Client: The target is congerin-1, from the conger eel: SGGLQVKNFDFTVGKFLTVGGFINNSPQRFSVNVGESMNSLSLHLDHRFNYGADQNTIVMNSTLKGDNGWETEQRSTNFTLSAGQYFEITLSYDINKFYIDILDGPNLEFPNRYSKEFLPFLSLAGDARLTLVKE
The starting nanobody, numbered sequentially like the target, is: QVQLQESGGGLVQAGGSLRLSCKASGITVSNYLMTWYRQAPGKERELVALITSGGGTATVDSVKGRFTISRDNVQNTVYLEMNNLKPEDTAVYYCNAVGDKSRRDYWGQGTQVTVSS

Predicted structure:
């Protein structure tokens, strides 16, 4: 993939993190992930354009054991991202919830299931290019 | 007045090495997410590497293992060490101090890197 992985990132409760970039021209999916490592994600935010049985669906989850430990998904069909276009996503969280603001799109929430207050791992994976990271 | 000045570009044979420098004035580099971008002729500007205010670093897959970003807070300078250079790395390289809702982005003027086969 053309993904980006950042370790030792400083994403604590009360801070904002904005990621932005351009979606590929024929995307299947891309995700924005925050957590402690690639195998311990407090938020997996997956935008599925055409992936498996999913069409234009946002899928959110968390895991403590990588692909072997996905919890129960939460989904939204309020999908406003388009192939080839610019996107921005702003994240913040408290002990109870993640708050997700998609530019020109929905405001979503996702439970902070593991009650983490410091998330040093950030990644973007899949069919988008990152051109903006703001703290 | 904020200024980012890149240096260290040039012509190099494939397999060679260069170190780019981005010296800042008017801002403190450790207070910003600092990035290197590159732009080849006829292509969009693309992210290459970043270093967070807290010192975390990342590089994109196409340069992973070959490029290293670092920061010297005393000299207020960000570096991009580029090893095992390939013709595909030919581009103008730009340093960027990434803005937020209250601070604007700052960009350098760029430095040309040309890798000959």
């Amino acid at each position: 993939s053309g993904g980006l992985q950042v370790k030792n990132f400083d994403f604590t409760v009360g801070k904002f993190l904005t990621v932005g970039g351009f979606i590929n021209n024929s995307p299947q999916r891309f995700s924005v992930n925050v957590g402690e490592s690639m195998n311990s994600l407090s938020l997996h935010l997956d935008h599925r354009f055409n992936y498996g049985a999913d069409q234009n669906t946002i899928v959110m989850n968390s895991t403590l054991k990588g692909d072997n430990g996905w919890e129960t998904e939460q989904r939204s069909t309020n999908f406003t991202l388009s192939a080839g276009q610019y996107f921005e996503i702003t994240l913040s969280y408290d002990i109870n919830k993640f708050y997700i603001d998609i530019l020109d799109g929905p405001n979503l929430e996702f439970p902070n299931r593991y009650s983490k207050e410091f998330l040093p791992f950030l990644s973007l994976a899949g069919d988008a290019r990152l051109t903006l990271v703001k703290e | 007045q904020v200024q980012l000045q890149e240096s260290g570009g040039g012509l190099v044979q494939a397999g060679g090495s260069l170190r780019l420098s981005c010296k800042a004035s008017g801002i403190t580099v450790s207070n910003y997410l600092m990035t290197w971008y590159r732009q080849a002729p006829g292509k969009e500007r693309e992210l290459v590497a970043l270093i967070t205010s807290g010192g975390g670093t990342a590089t994109v897959d196409s340069v992973k293992g070959r490029f290293t970003i670092s920061r010297d807070n005393v000299q207020n300078t960000v570096y991009l060490e580029m090893n095992n250079l390939k013709p595909e790395d030919t581009a103008v390289y730009y340093c960027n101090a990434v803005g937020d809702k209250s601070r604007r982005d700052y960009w350098g003027q760029g430095t040309q890197v040309t890798v000959s086969s």

Consultant: All structures and binding effects here are computed predictions, not experimental findings.

Client: What happens with T52→S, A58→L and G99→H in the binder?

Consultant: The variant ranks far worse, with no reliable binding pose. Originally, T52 in CDR2 rests against target F9, A58 against target L4 and V6, and G99 in CDR3 grazes target K134. Leucine may crowd its site, but the three effects cannot be separated.

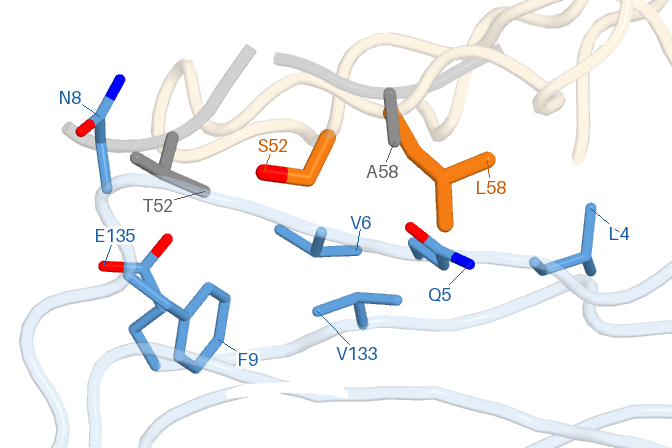
A58→L and T52→S near target L4, V6 and F9, with old side chains gray, new ones orange and target residues blue. Here and below, any dashes link polar atoms that lie close in one sampled model; the text follows the consensus of the predictions, so the two can differ.

Client: And L33→I with A58→P?

Consultant: This is a much poorer predicted binder, and its placement is uncertain. L33 in CDR1 normally contacts target V133. Isoleucine branches closer to the backbone and proline removes a backbone hydrogen-bond donor, so either could disturb the fit.

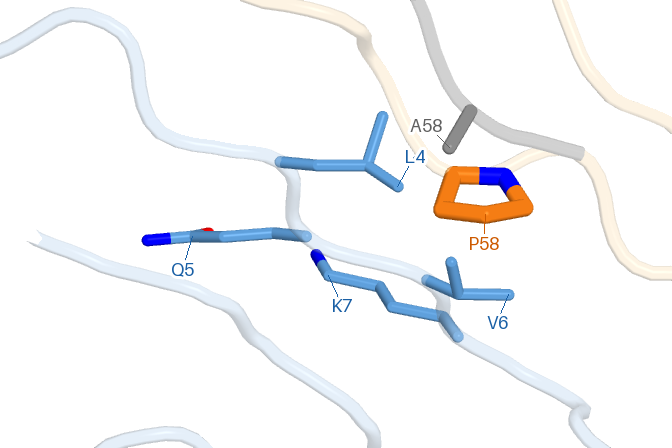
A58→P overlaid on the earlier pose, beside target L4 to K7.

Client: What about L50→M, T52→S and D100→G?

Consultant: They are predicted to be very damaging, leaving no dependable pose. The substitutions alter CDR2's contacts with target V6 and F9, while glycine may loosen CDR3 near target K134 and E135.

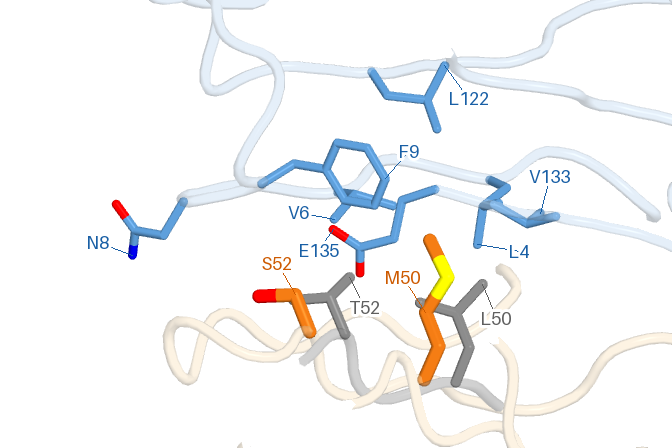
L50→M and T52→S near target V6, F9 and V133.

Client: How do T59→I and D100→T fare?

Consultant: The pair ranks worse, without a trustworthy pose. T59 only brushes target L4, and D100 target K134 and E135, so these light contacts explain little.

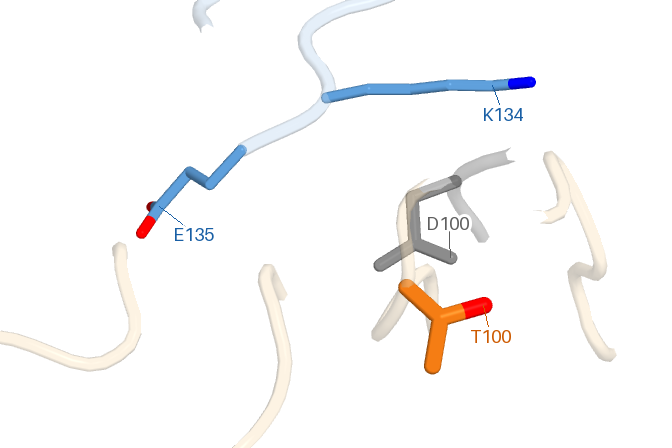
D100→T overlaid on the earlier pose, near target K134 and E135.

Client: What about A58→G, R103→K and D105→E?

Consultant: This variant ranks better and replaces the start as the reference, the design later steps build on. G58 only skims target L4, Q5 and V6, while binder T57 gains a backbone hydrogen bond with target K7. Removing the methyl may let the backbones approach. The CDR3 positions, 103 and 105, have no stable target contact before or after, though their contribution cannot be excluded.

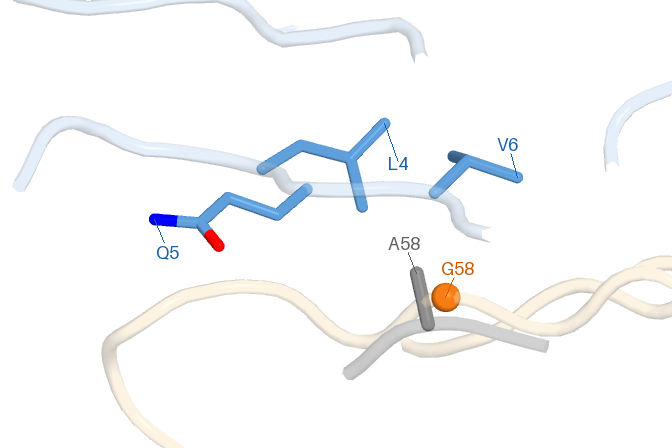
A58→G beside target L4, Q5 and V6.

Client: And T52→A with G58→Y?

Consultant: The result is far inferior by the score, with no reliable pose. Alanine offers target F9 less surface, and tyrosine may be too bulky beside the target's L4 to V6 strand.

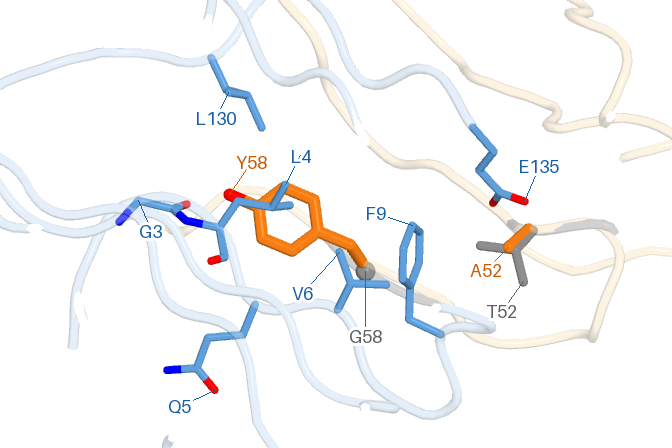
G58→Y and T52→A overlaid on the earlier pose, near target L4, V6 and F9.

Client: What does G56→E do alone?

Consultant: It is predicted to be damaging. This CDR2 position trades a backbone hydrogen bond with target N8 for packing against target F9, and its new negative charge sits near target E135. Repulsion plausibly outweighs the gains, which include hydrogen bonds from binder T59 and D61 to target Q5.

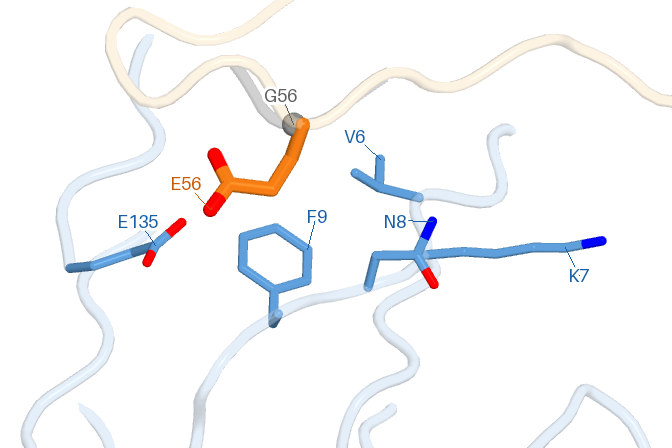
G56→E near target N8, F9 and E135, with the old binder overlaid on the new pose.

Client: And G56→A?

Consultant: That is predicted to be advantageous and becomes the reference. Alanine also exchanges the N8 bond for contact with target F9. As with glutamate, binder T59 bonds to the backbone of target Q5 and D61 meets target G2. The comparison suggests that this site welcomes a small nonpolar group without the negative charge.

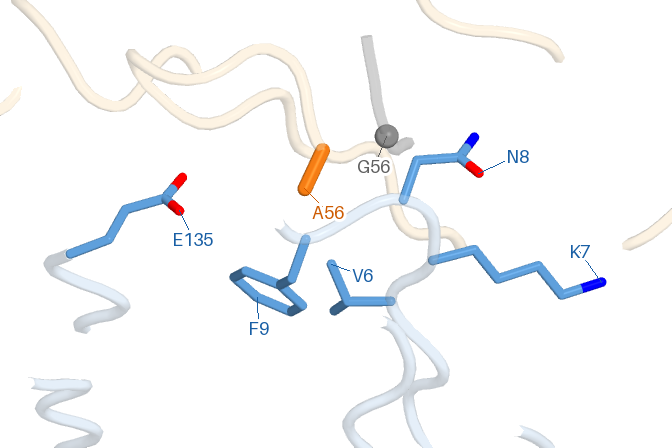
G56→A near target N8, F9 and E135.

Client: What about V98→T in CDR3?

Consultant: It ranks worse. Neither residue holds a lasting target contact, yet binder L33 loses target L132, D61 loses target G2, and K103 loses a salt bridge with target E88. Replacing a methyl with a hydroxyl may act indirectly, through loop shape.

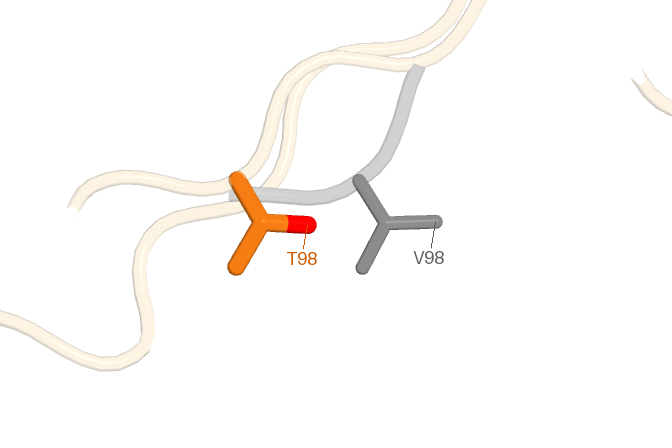
V98→T, with no target residue close enough to draw.

Client: How about L50→R, G54→K and A56→Y?

Consultant: They give a much poorer predicted binder with no credible pose. In the reference, L50 meets target V6, A56 meets target F9, and G54's backbone bonds to target E135. Added charge or bulk could disrupt any of these.

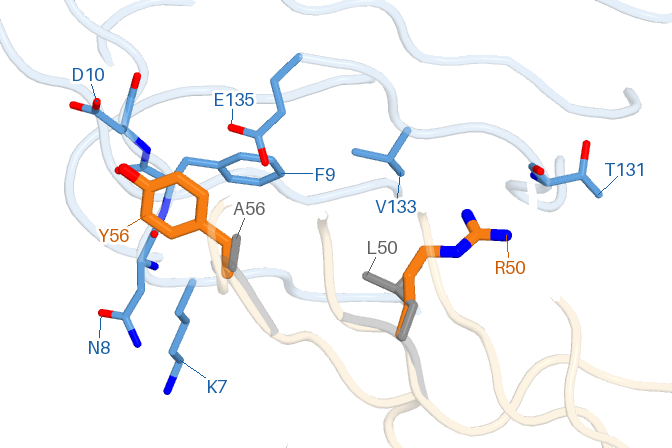
L50→R and A56→Y overlaid on the earlier pose, near target F9, V133 and E135.

Client: And K101→N?

Consultant: It is superior by the score and is carried forward. K101 grazes target K134, whereas asparagine makes no persistent contact. Removing a positive charge near that lysine may help, even though binder K103's salt bridge with target E88 disappears.

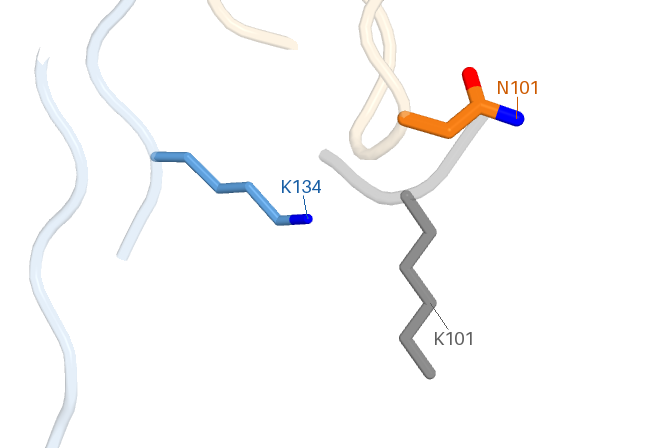
K101→N near target K134.

Client: What follows from G58→P with S102→D?

Consultant: The variant ranks far worse, and its pose is unresolved. Both original residues touch the target lightly, G58 along L4 to V6 and S102 at L132. Proline may distort the neighboring backbone pairing, though the added charge could also matter.

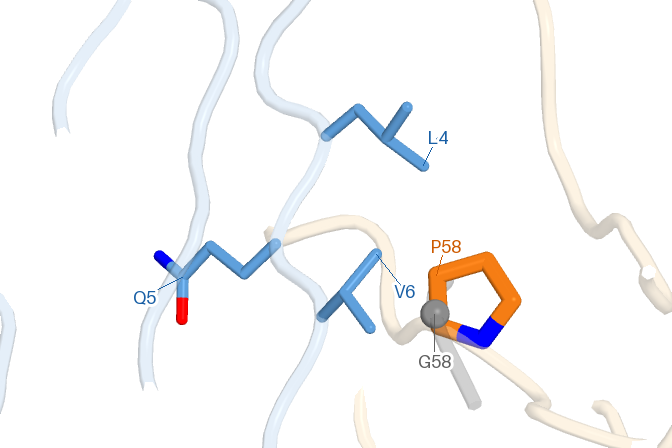
G58→P beside target L4, Q5 and V6.

Client: What does V98→T do in the present reference?

Consultant: Here it is predicted to be very damaging. A faint contact with target L132 gives way to one with target T131, too little change to explain so large a drop.

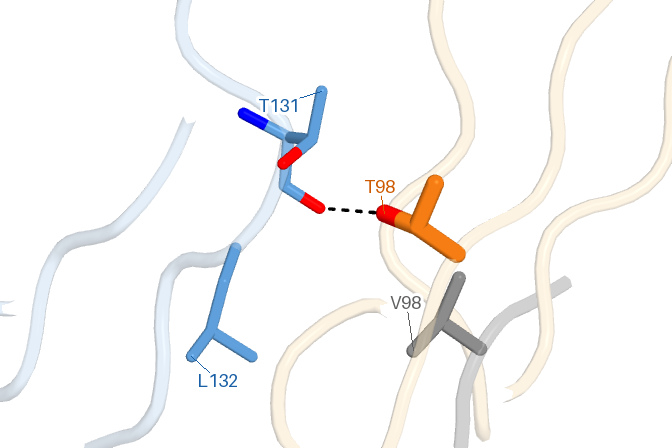
V98→T near target T131 and L132.

Client: And L50→F, G58→F and D100→N?

Consultant: This combination is far inferior by the score and has no reliable pose. Two aromatic rings may overfill the space around target V6. D100's backbone bonds to target K134 in the reference, but asparagine's own effect is unknown.

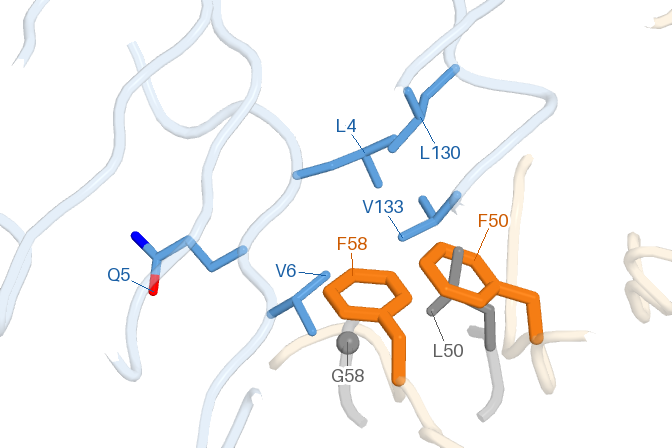
L50→F and G58→F near target L4, Q5 and V6.

Client: What about D100→V with S102→T?

Consultant: The pair makes a better predicted binder and becomes the reference. V100 replaces the backbone bond to target K134 with packing, plausibly against the lysine's hydrocarbon stem, while T102 gives up a slight contact with target L132. Binder N101 now hydrogen-bonds to K134, and K103 regains its salt bridge with target E88. Neither substitution can be credited alone.

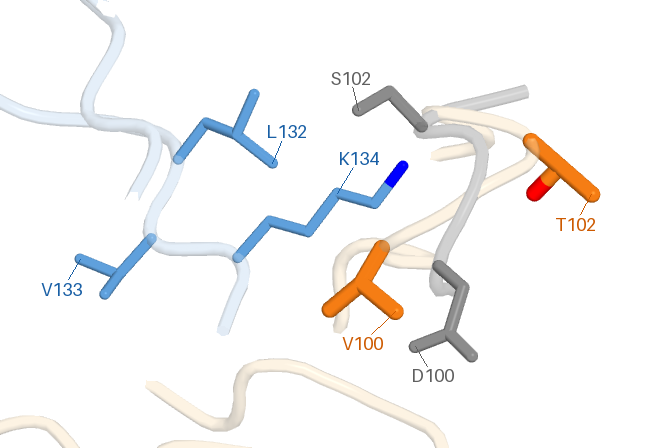
D100→V and S102→T near target L132, V133 and K134.

Client: And V98→T with N101→Y?

Consultant: Together they are predicted to be tolerated, ranking about level, so the reference stays. Position 98 still skims target T131 and L132, tyrosine lies against target K134 instead of hydrogen-bonding to it, and binder D61 loses target G2. Either tyrosine compensates, or threonine costs less in this altered loop.

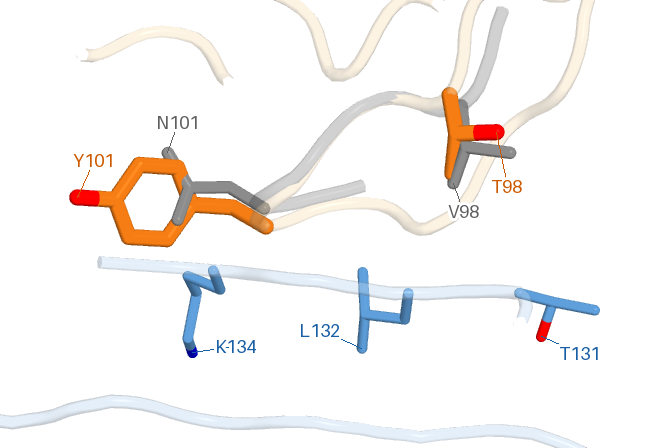
V98→T and N101→Y near target T131, L132 and K134.

Client: How do T52→Q and N101→V fare?

Consultant: They rank far worse. T52 contacts target F9 and V133 and hydrogen-bonds to target E135. The longer glutamine keeps F9 and E135 and reaches target D10, but loses V133, while V101 loses the bond to target K134. The pose shifts: binder Y37 and L47 gain bonds to target T131 and L130, but L33, G54 and A56 lose their contacts with target L132, E135 and F9, respectively. The new bonds apparently cannot offset those losses.

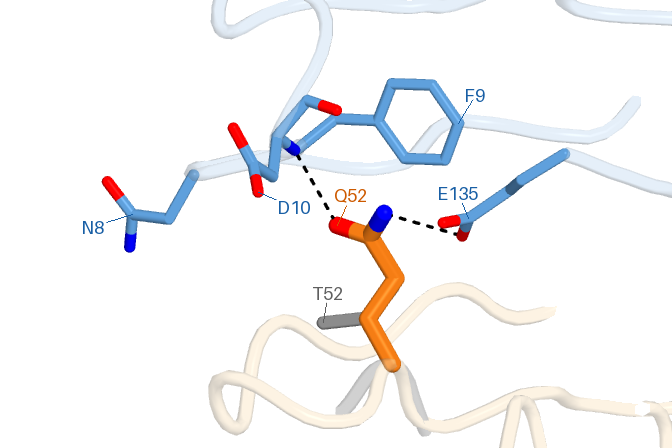
T52→Q near target F9, D10 and E135, with the old binder overlaid on the new pose.

Client: Which design is best overall?

Consultant: The one carrying G56→A, A58→G, D100→V, K101→N, S102→T, R103→K and D105→E. It ranks far better than the start, with a confidently predicted interface.

Its sequence is: QVQLQESGGGLVQAGGSLRLSCKASGITVSNYLMTWYRQAPGKERELVALITSGGATGTVDSVKGRFTISRDNVQNTVYLEMNNLKPEDTAVYYCNAVGVNTKREYWGQGTQVTVSS

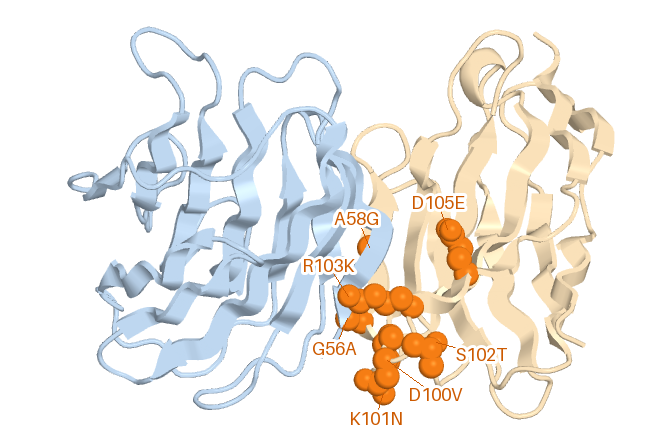
The whole final complex, with the target pale blue, the binder pale orange and side chains differing from the start as orange spheres.

Client: What does this target want from a binder?

Consultant: The predictions favor close backbone pairing along its N-terminal strand: binder T57 with target K7, T59 with Q5, and framework D61 with G3. Glycine at binder position 58 seems to leave room for this. Nonpolar contacts come from binder L50 on target V6, A56 on F9, and L33 on L132 and V133. The compact, polar T52 touches target F9 and V133 and, like G54's backbone, hydrogen-bonds to target E135.

In CDR3, the predictions favor nonpolar V100 and neutral N101 against target K134, with positively charged K103 near target E88. They argue against negative charge at binder position 56 and, in two of three settings, threonine in place of V98. Bulk or proline at 58 and replacements for L50 or T52 also look unfavorable, although those appear only alongside other substitutions.